# Side-chain swaps in a nanobody against a DUF2249 protein

The site on this DUF2249 domain-containing protein from Pseudomonadota posed a mixed chemical problem. Strand backbone offered hydrogen bonds, neighboring leucines offered greasy surface, and charged side chains lay close to both. A binder had to cover the nonpolar parts without leaving polar groups buried and unpaired.

Target sequence: MNNSHPHILLDVRGLEAPEPLERVLDALAVLPLGQRLCMLIDREPHPLYGILDNNHFQYQVATLPDHRYQILIWHKD

Starting nanobody: QVKLEESGGGLVQAGGSLRLSCAASERIFGRSFMAWFRQAPGAEREFVAVIIWGDGRAYYADSVKGRFTISRDNAKVTVYLQMNNLKREDTAVYFCAVRRGDLVYLIPGSFDYWGQGTQVTVSS

The two are predicted to dock like this:
């Protein structure tokens, strides 16, 4: 599988709401076109997905061992 | 103030293996990223691999994926880079670096502390 490395890593595991959402939105506000942000989080961030869709991002969600999630995010074209 | 010391570099034939070590002078508390970068003659320093100190999750540059493995030993405060199936293009000075915090860009400017580097030379 084609697994290009991310350009930015954001690890918000262990942080309580609303900190993870605030941190990822801050990072996305300055994410350059063509770069990928990888977020690590303890719970699936369901509210984030609608925000990503509405703001023209693409994303891939992967489940990690021990009930964690990896979410790779980049600008839609 | 964290001091980093790399070791394990040397001359190796193509197809061979080397294991680099990077020892930190003191325990790293909190969320941190430890990485290896490399710099070939006449080139800019480029990302090789990164490990999240807390749980050991790692990410690799495409050019080394499947050949290199980054790992860490919490007790020794040491990061390793196992390099297998080495190629002439892997010849470079390898640097260990640390970024504290929960966000890192995988470029040299994002890292707070650097080692002095260890030379890896791959001959044919």
């Amino acid at each position: 599988m084609n697994n290009s490395h991310p350009h930015i890593l954001l690890d918000v595991r262990g942080l309580e709401a609303p900190e993870p959402l605030e941190r990822v939105l801050d990072a996305l506000a300055v994410l350059p076109l063509g770069q990928r942000l990888c977020m690590l989080i303890d719970r699936e961030p369901h509210p984030l997905y609608g925000i990503l869709d509405n703001n023209h991002f693409q994303y891939q969600v992967a489940t990690l061992p021990d009930h964690r999630y990896q979410i790779l995010i980049w600008h839609k074209d | 103030q964290v001091k980093l010391e790399e070791s394990g570099g040397g001359l190796v034939q193509a197809g061979g293996s080397l294991r680099l070590s990077c020892a930190a002078s003191e325990r790293i508390f909190g969320r941190s990223f430890m990485a290896w970068f490399r710099q070939a003659p006449g080139a800019e320093r480029e990302f090789v691999a990164v490990i999240i100190w807390g749980d050991g999750r790692a990410y690799y540059a495409d050019s080394v994926k499947g050949r290199f493995t980054i790992s860490r030993d919490n007790a020794k405060v040491t990061v390793y880079l196992q390099m297998n199936n080495l190629k002439r293009e892997d010849t470079a000075v390898y640097f260990c670096a640390v970024r504290r915090g929960d966000l890192v860009y995988l470029i040299p400017g994002s890292f707070d502390y650097w080692g002095q580097g260890t030379q890896v030379t791959v001959s044919s």

All structures and changes in binding were computed, and none was measured. Numbering runs sequentially along each chain, without an antibody scheme.

At the start, the binder's CDR3 ran alongside target H7 to D11, pairing backbone to backbone. CDR2 covered target L9, C38 and L40 and reached target R13 and R68, while CDR1 met target L9, D11 and R13. Each candidate carried swaps in the binder and was compared with the reference, the best design up to that point.

## Y59F and L106I

The Y59F/L106I variant was predicted to bind far less tightly than the starting reference. In CDR2, Y59 had covered target P6, L9 and C38 and hydrogen-bonded to Q70, while L106 in CDR3 had paired with the target's H7 backbone. The candidate adopted a different pose, with both new residues against target L64. That rearrangement obscured which swap was responsible.

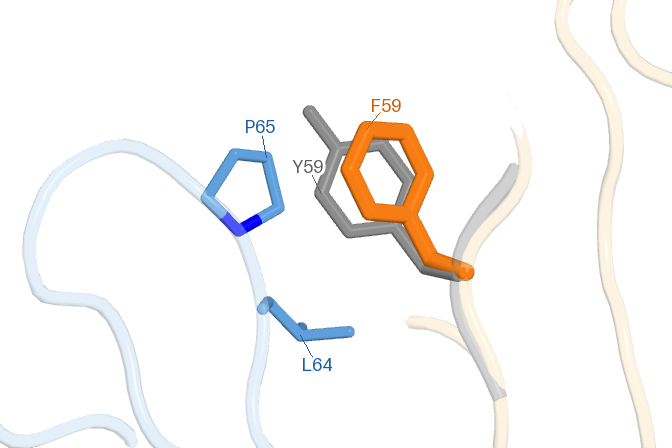
Y59F near target L64 and P65, with the old binder laid onto the new pose; old side chains are gray, new ones orange and target residues blue. Dashes in these pictures mark polar contacts in a single prediction; the description keeps to bonds found in a majority of the models.

## R31D and D55Y

With R31D and D55Y applied, predicted binding went down. R31 in CDR1 had formed a salt bridge with target D11, whereas D31 held no steady contact. In CDR2, Y55 rested against target R13 and R68 but could not replace the aspartate's salt bridges to them. Lost charge pairing at either position plausibly contributed, and the reference stood.

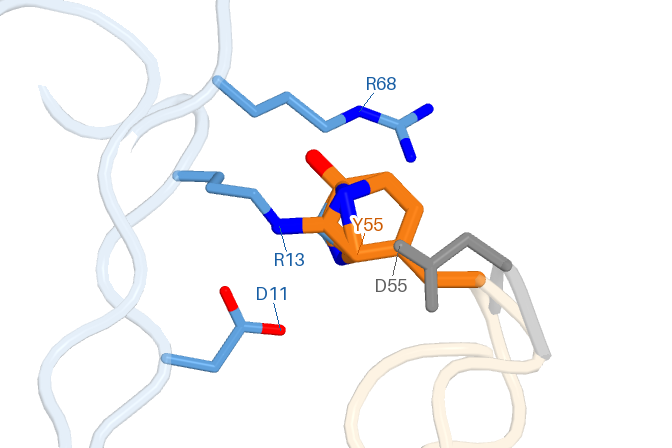
D55Y with target D11, R13 and R68.

## I52V, G54S and R57E

The I52V/G54S/R57E variant, altered only in CDR2, was the stronger binder in the prediction. V52 kept the contact with target L40, and S54 added a hydrogen bond to target R13. E57 gave up the arginine's packing against target L40 and L64, kept the bond to Q70 and formed a salt bridge with R68. The new polar pairings may have suited this arginine-rich edge, though no swap was isolated. All three entered the reference.

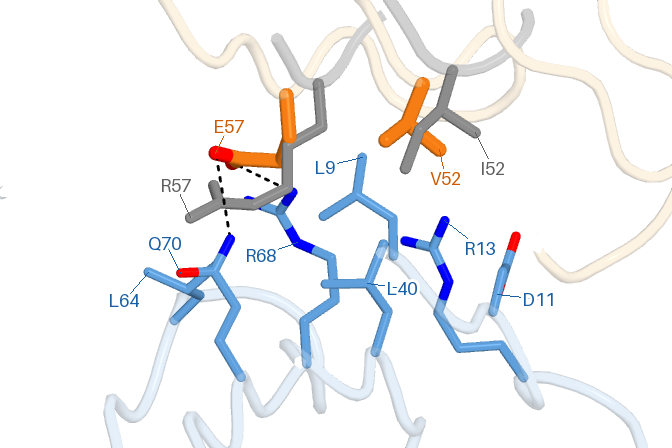
R57E and I52V with target L9, D11, R13, L40, L64, R68 and Q70.

## Y59V and V104Y

Next came Y59V with V104Y, which sharply worsened predicted binding. No reliable pose emerged. Binder Y59 and V104 had both touched target L9, with V104 also pairing with its backbone. Shrinking one side chain and enlarging the other may have spoiled the fit around that leucine.

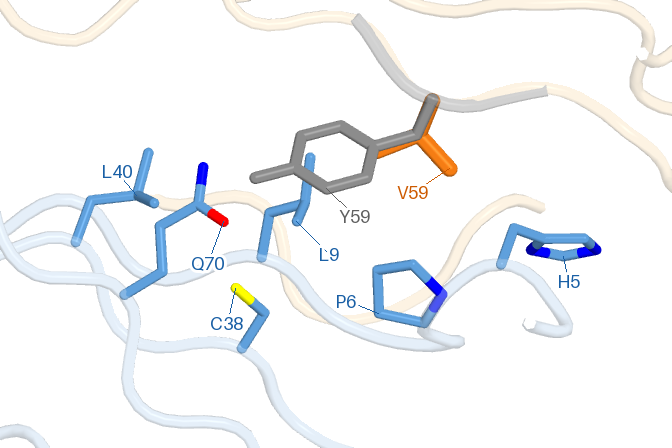
Y59V laid onto the earlier pose, with target H5, P6, L9, C38, L40 and Q70.

## E57I and L103I

For E57I with L103I, predicted binding was higher. I57 traded the glutamate's links to target R68 and Q70 for nonpolar contact with L40. In CDR3, I103 touched target I8 and L10, as leucine had. Binder V50 now reached target L9 and Y59 regained C38, although V52 lost L40.

The salt bridge from position 57 thus appeared dispensable. Better hydrophobic coverage, or isoleucine's preference for strand geometry, could have explained the gain. Both swaps were carried forward.

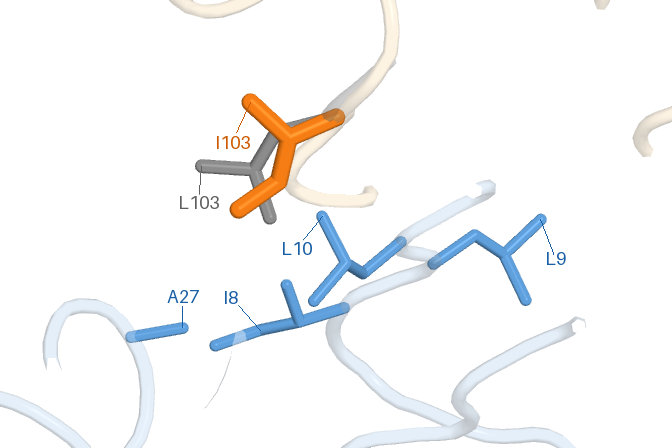
L103I with target I8, L9, L10 and A27.

## D102L

Taken alone, D102L was predicted to bind the target more tightly than the reference. This CDR3 residue kept its backbone hydrogen bond to target D11 but exchanged a salt bridge with R23 for packing against L15 and R23. Binder R31 also gained contact with target L15.

Arginine has a hydrocarbon stem, and covering it together with a leucine was probably worth more than an ion pair competing with water. L102 joined the reference.

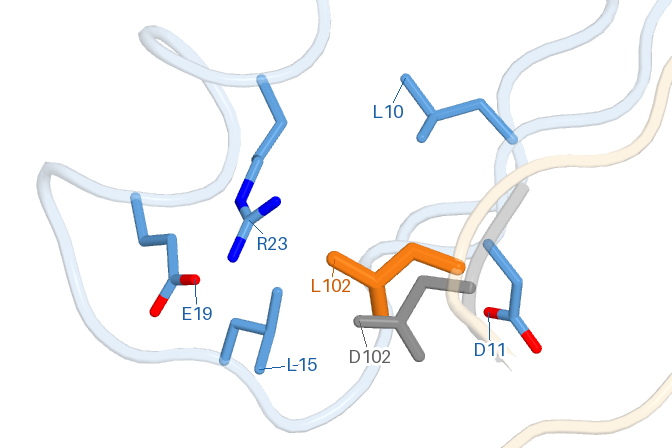
D102L with target L10, D11, L15, E19 and R23.

## L102V and L106I

When L102V and L106I were applied, predicted binding fell steeply. The shorter V102 still touched target R23 but no longer reached L15. I106 retained the leucine's contacts with target H7, and both residues kept their backbone bonds. These modest changes did not fully explain so large a drop. L106I had now appeared in two large losses, but never alone.

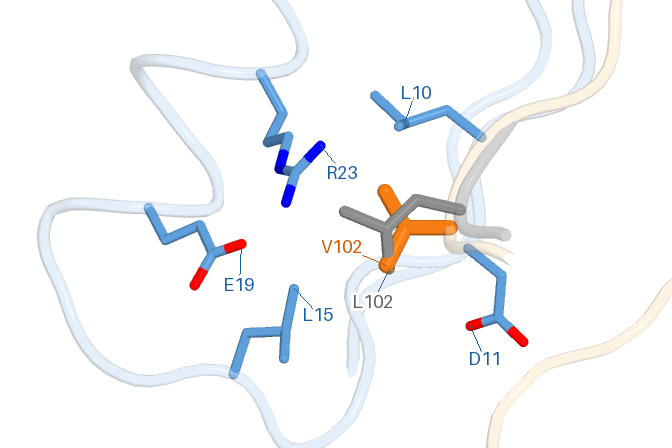
L102V with target L10, D11, L15, E19 and R23.

## L106F

The L106F variant, built from the same reference, was predicted to be neither stronger nor weaker. The ring preserved the contacts with target H7 and extended to P6 and L9, while binder V50 lost its contact with L9. The position evidently had room for an aromatic side chain, but the extra coverage brought no net benefit. L106 was retained.

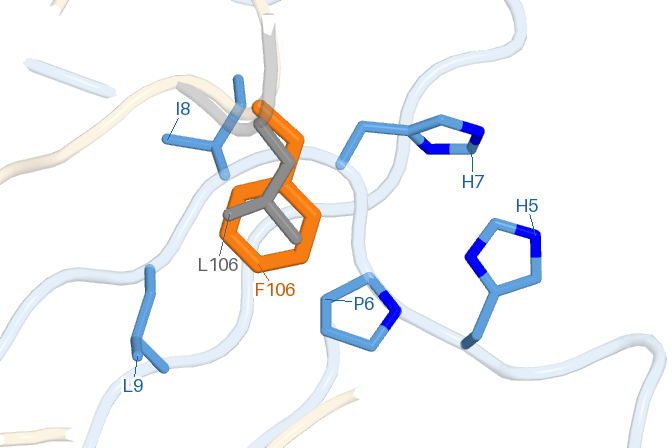
L106F with target H5, P6, H7, I8 and L9.

## R31H, D55Y and L102K

The combination of R31H, D55Y and L102K greatly worsened predicted binding, and the complex could not be placed reliably. The swaps shortened the side chain that had reached the target's R13 backbone, removed the acid between target R13 and R68, and put a positive charge where leucine had met target L15 and R23. Any of these could have hurt.

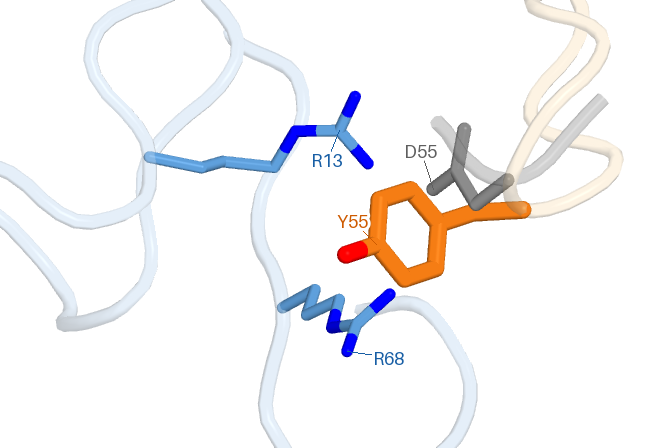
D55Y with target R13 and R68.

## D55G and Y59E

For D55G with Y59E, predicted binding was much lower. G55 only grazed target R13, leaving the salt bridges to R13 and R68 broken. E59 kept contact with target P6 but lost L9, C38 and Q70. The candidate had removed an acid from a basic patch and added one to a largely nonpolar patch, both likely costs.

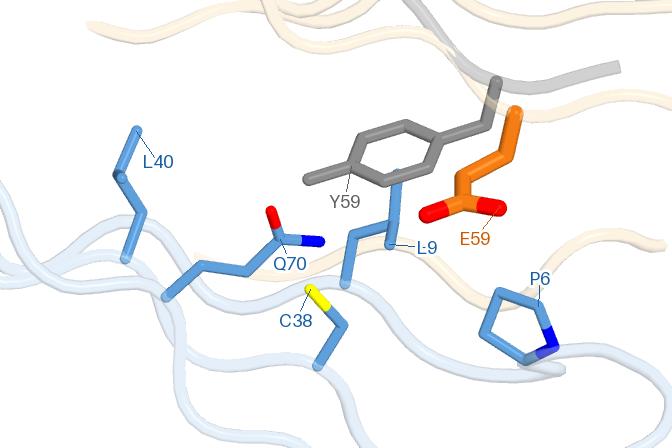
Y59E with target P6, L9, C38, L40 and Q70.

## Y59H and I103Y

The Y59H/I103Y variant was expected to bind far less tightly than the reference. H59 retained target P6, L9 and the hydrogen bond to Q70, losing C38. Y103 touched target L10 but no longer I8. A more polar ring at 59 or excess bulk at 103 may have been at fault; keeping the Q70 bond did not protect the design.

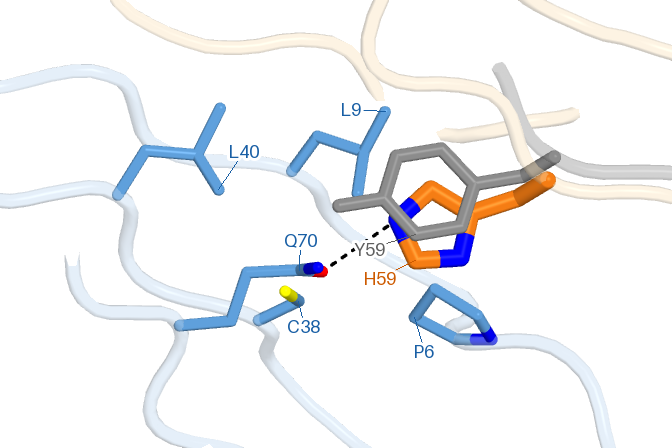
Y59H with target P6, L9, C38, L40 and Q70.

## F33I, Y59A and I103Q

With F33I, Y59A and I103Q applied, predicted binding dropped heavily, and no dependable pose remained. F33 in CDR1 and Y59 had both covered target L9, while I103 had lain against target I8 and L10. Removing both rings and introducing an amide probably weakened packing on both faces of that strand.

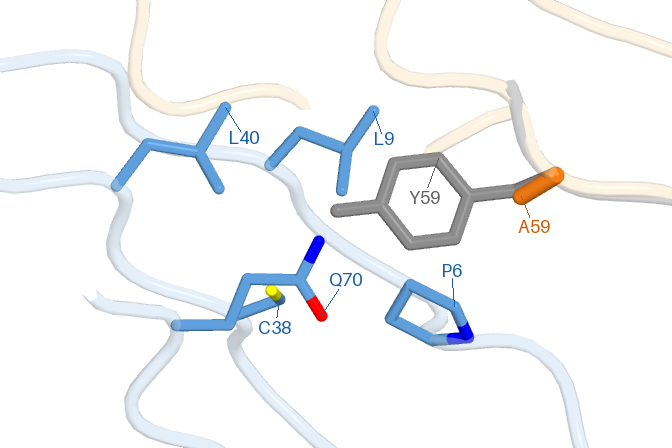
Y59A laid onto the earlier pose, with target P6, L9, C38, L40 and Q70.

## I103E

The I103E variant was by far the weaker binder in the prediction. It also lacked a reliable pose, and this time a single swap was responsible. A carboxylate against target I8 and L10 would have shed water with little compensation. That inference also fitted the candidate carrying glutamine here, and the loss with tyrosine suggested that shape might matter too.

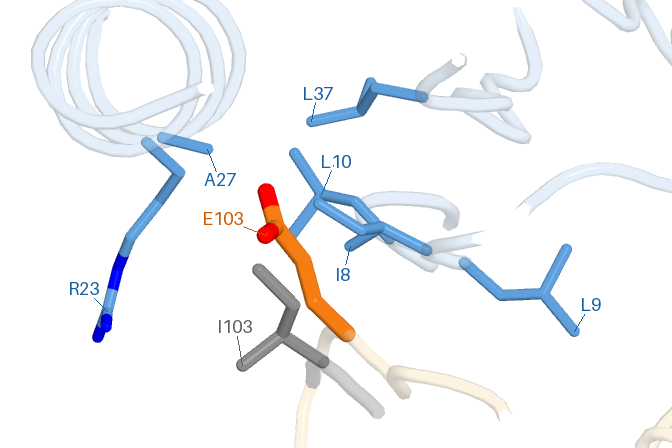
I103E laid onto the earlier pose, with target I8, L9, L10, R23, A27 and L37.

## R31T and Y59F

Next was R31T with Y59F, which left predicted binding about the same. T31 touched target D11 but lost L15 and the bond to the R13 backbone. F59 covered target P6, L9 and C38 without bonding to Q70. Neither hydrogen bond therefore seemed essential. Tolerance of F59 here cast more suspicion on L106I in the first candidate, although the backgrounds differed. The reference was unchanged.

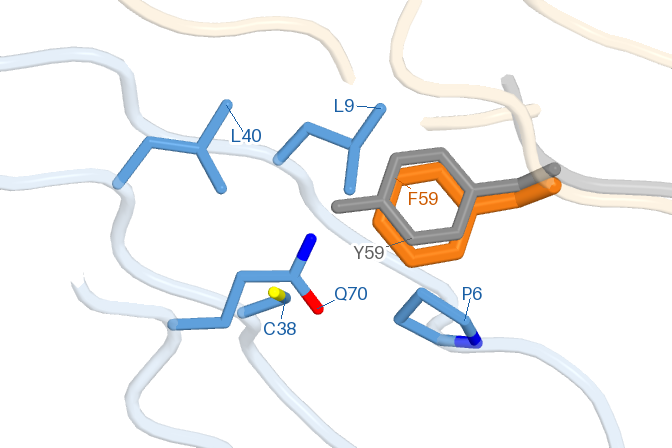
Y59F with target P6, L9, C38, L40 and Q70.

## I57L, Y59L and L106E

For I57L, Y59L and L106E together, predicted binding was far lower. L57 still met target L40, and L59 kept target P6 and L9 while losing C38 and Q70. E106 retained the contacts with target H7 and added a hydrogen bond to H5. Binder R31 lost target L15, and binder V50 lost target L9. Thinner packing or a partly buried charge at 106 may have outweighed the new bond.

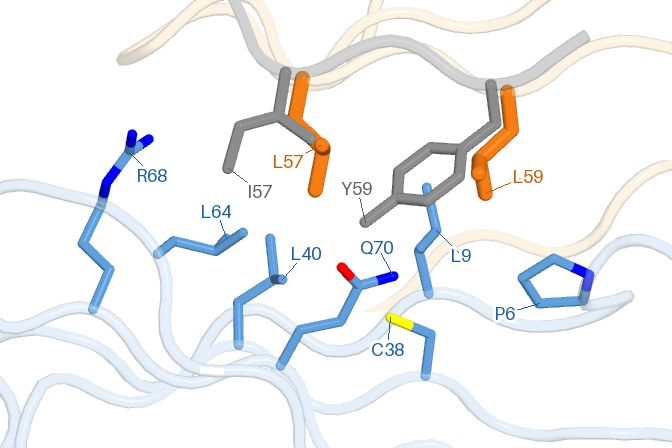
Y59L and I57L with target P6, L9, C38, L40, L64, R68 and Q70.

## R31K, Y59L and Y105F

The R31K/Y59L/Y105F variant was predicted to bind about as tightly as the reference, and was not adopted. K31 formed a salt bridge with target D11 and kept the bond to the R13 backbone, but lost L15. F105 in CDR3 added target V30 to its contact with I8. L59 again lost target C38 and Q70, and V50 lost target L9. Unless the other swaps compensated, leucine was acceptable at 59, pointing to I57L or L106E in the preceding loss.

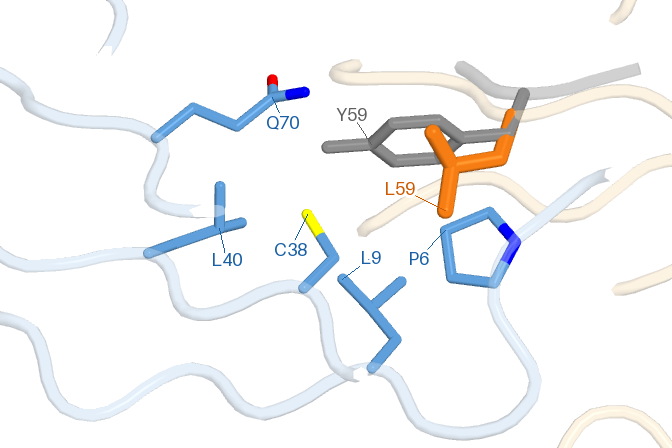
Y59L with target P6, L9, C38, L40 and Q70.

## What the predictions favored

The best design carried I52V, G54S, E57I (originally R57), D102L and L103I. It was predicted to bind far better than the starting nanobody, with a confidently modelled interface.

Final nanobody: QVKLEESGGGLVQAGGSLRLSCAASERIFGRSFMAWFRQAPGAEREFVAVIVWSDGIAYYADSVKGRFTISRDNAKVTVYLQMNNLKREDTAVYFCAVRRGLIVYLIPGSFDYWGQGTQVTVSS

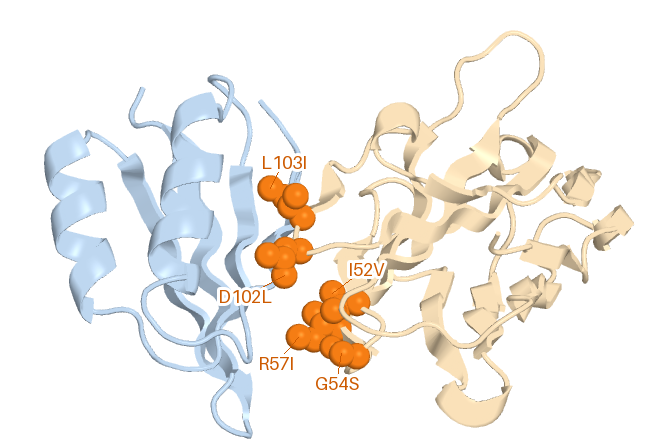
The final complex, with the target pale blue, the binder pale orange and side chains that differ from the start as orange spheres.

The predictions favored a CDR3 paired through binder positions 102, 104 and 106 with the backbone of target D11, L9 and H7, and dressed in nonpolar side chains. The clearest evidence supported leucine at 102, reaching target L15 and R23, and an uncharged residue such as isoleucine at 103, against target I8 and L10. Leucine or phenylalanine served at 106.

Around target L9 and L40, the favored binder kept F33, V104, I57 and a sizeable hydrophobic residue at 59, where tyrosine, phenylalanine and leucine all appeared workable. At the basic edge, it offered S54 to target R13 and D55 to both R13 and R68. Position 31 accepted arginine, lysine or threonine.

The firmest thing to avoid was glutamate at 103. On weaker evidence from combined swaps, the predictions also disfavored removing D55, small or strongly polar residues at 59, valine or lysine at 102, tyrosine at 103 or 104, and isoleucine or glutamate at 106.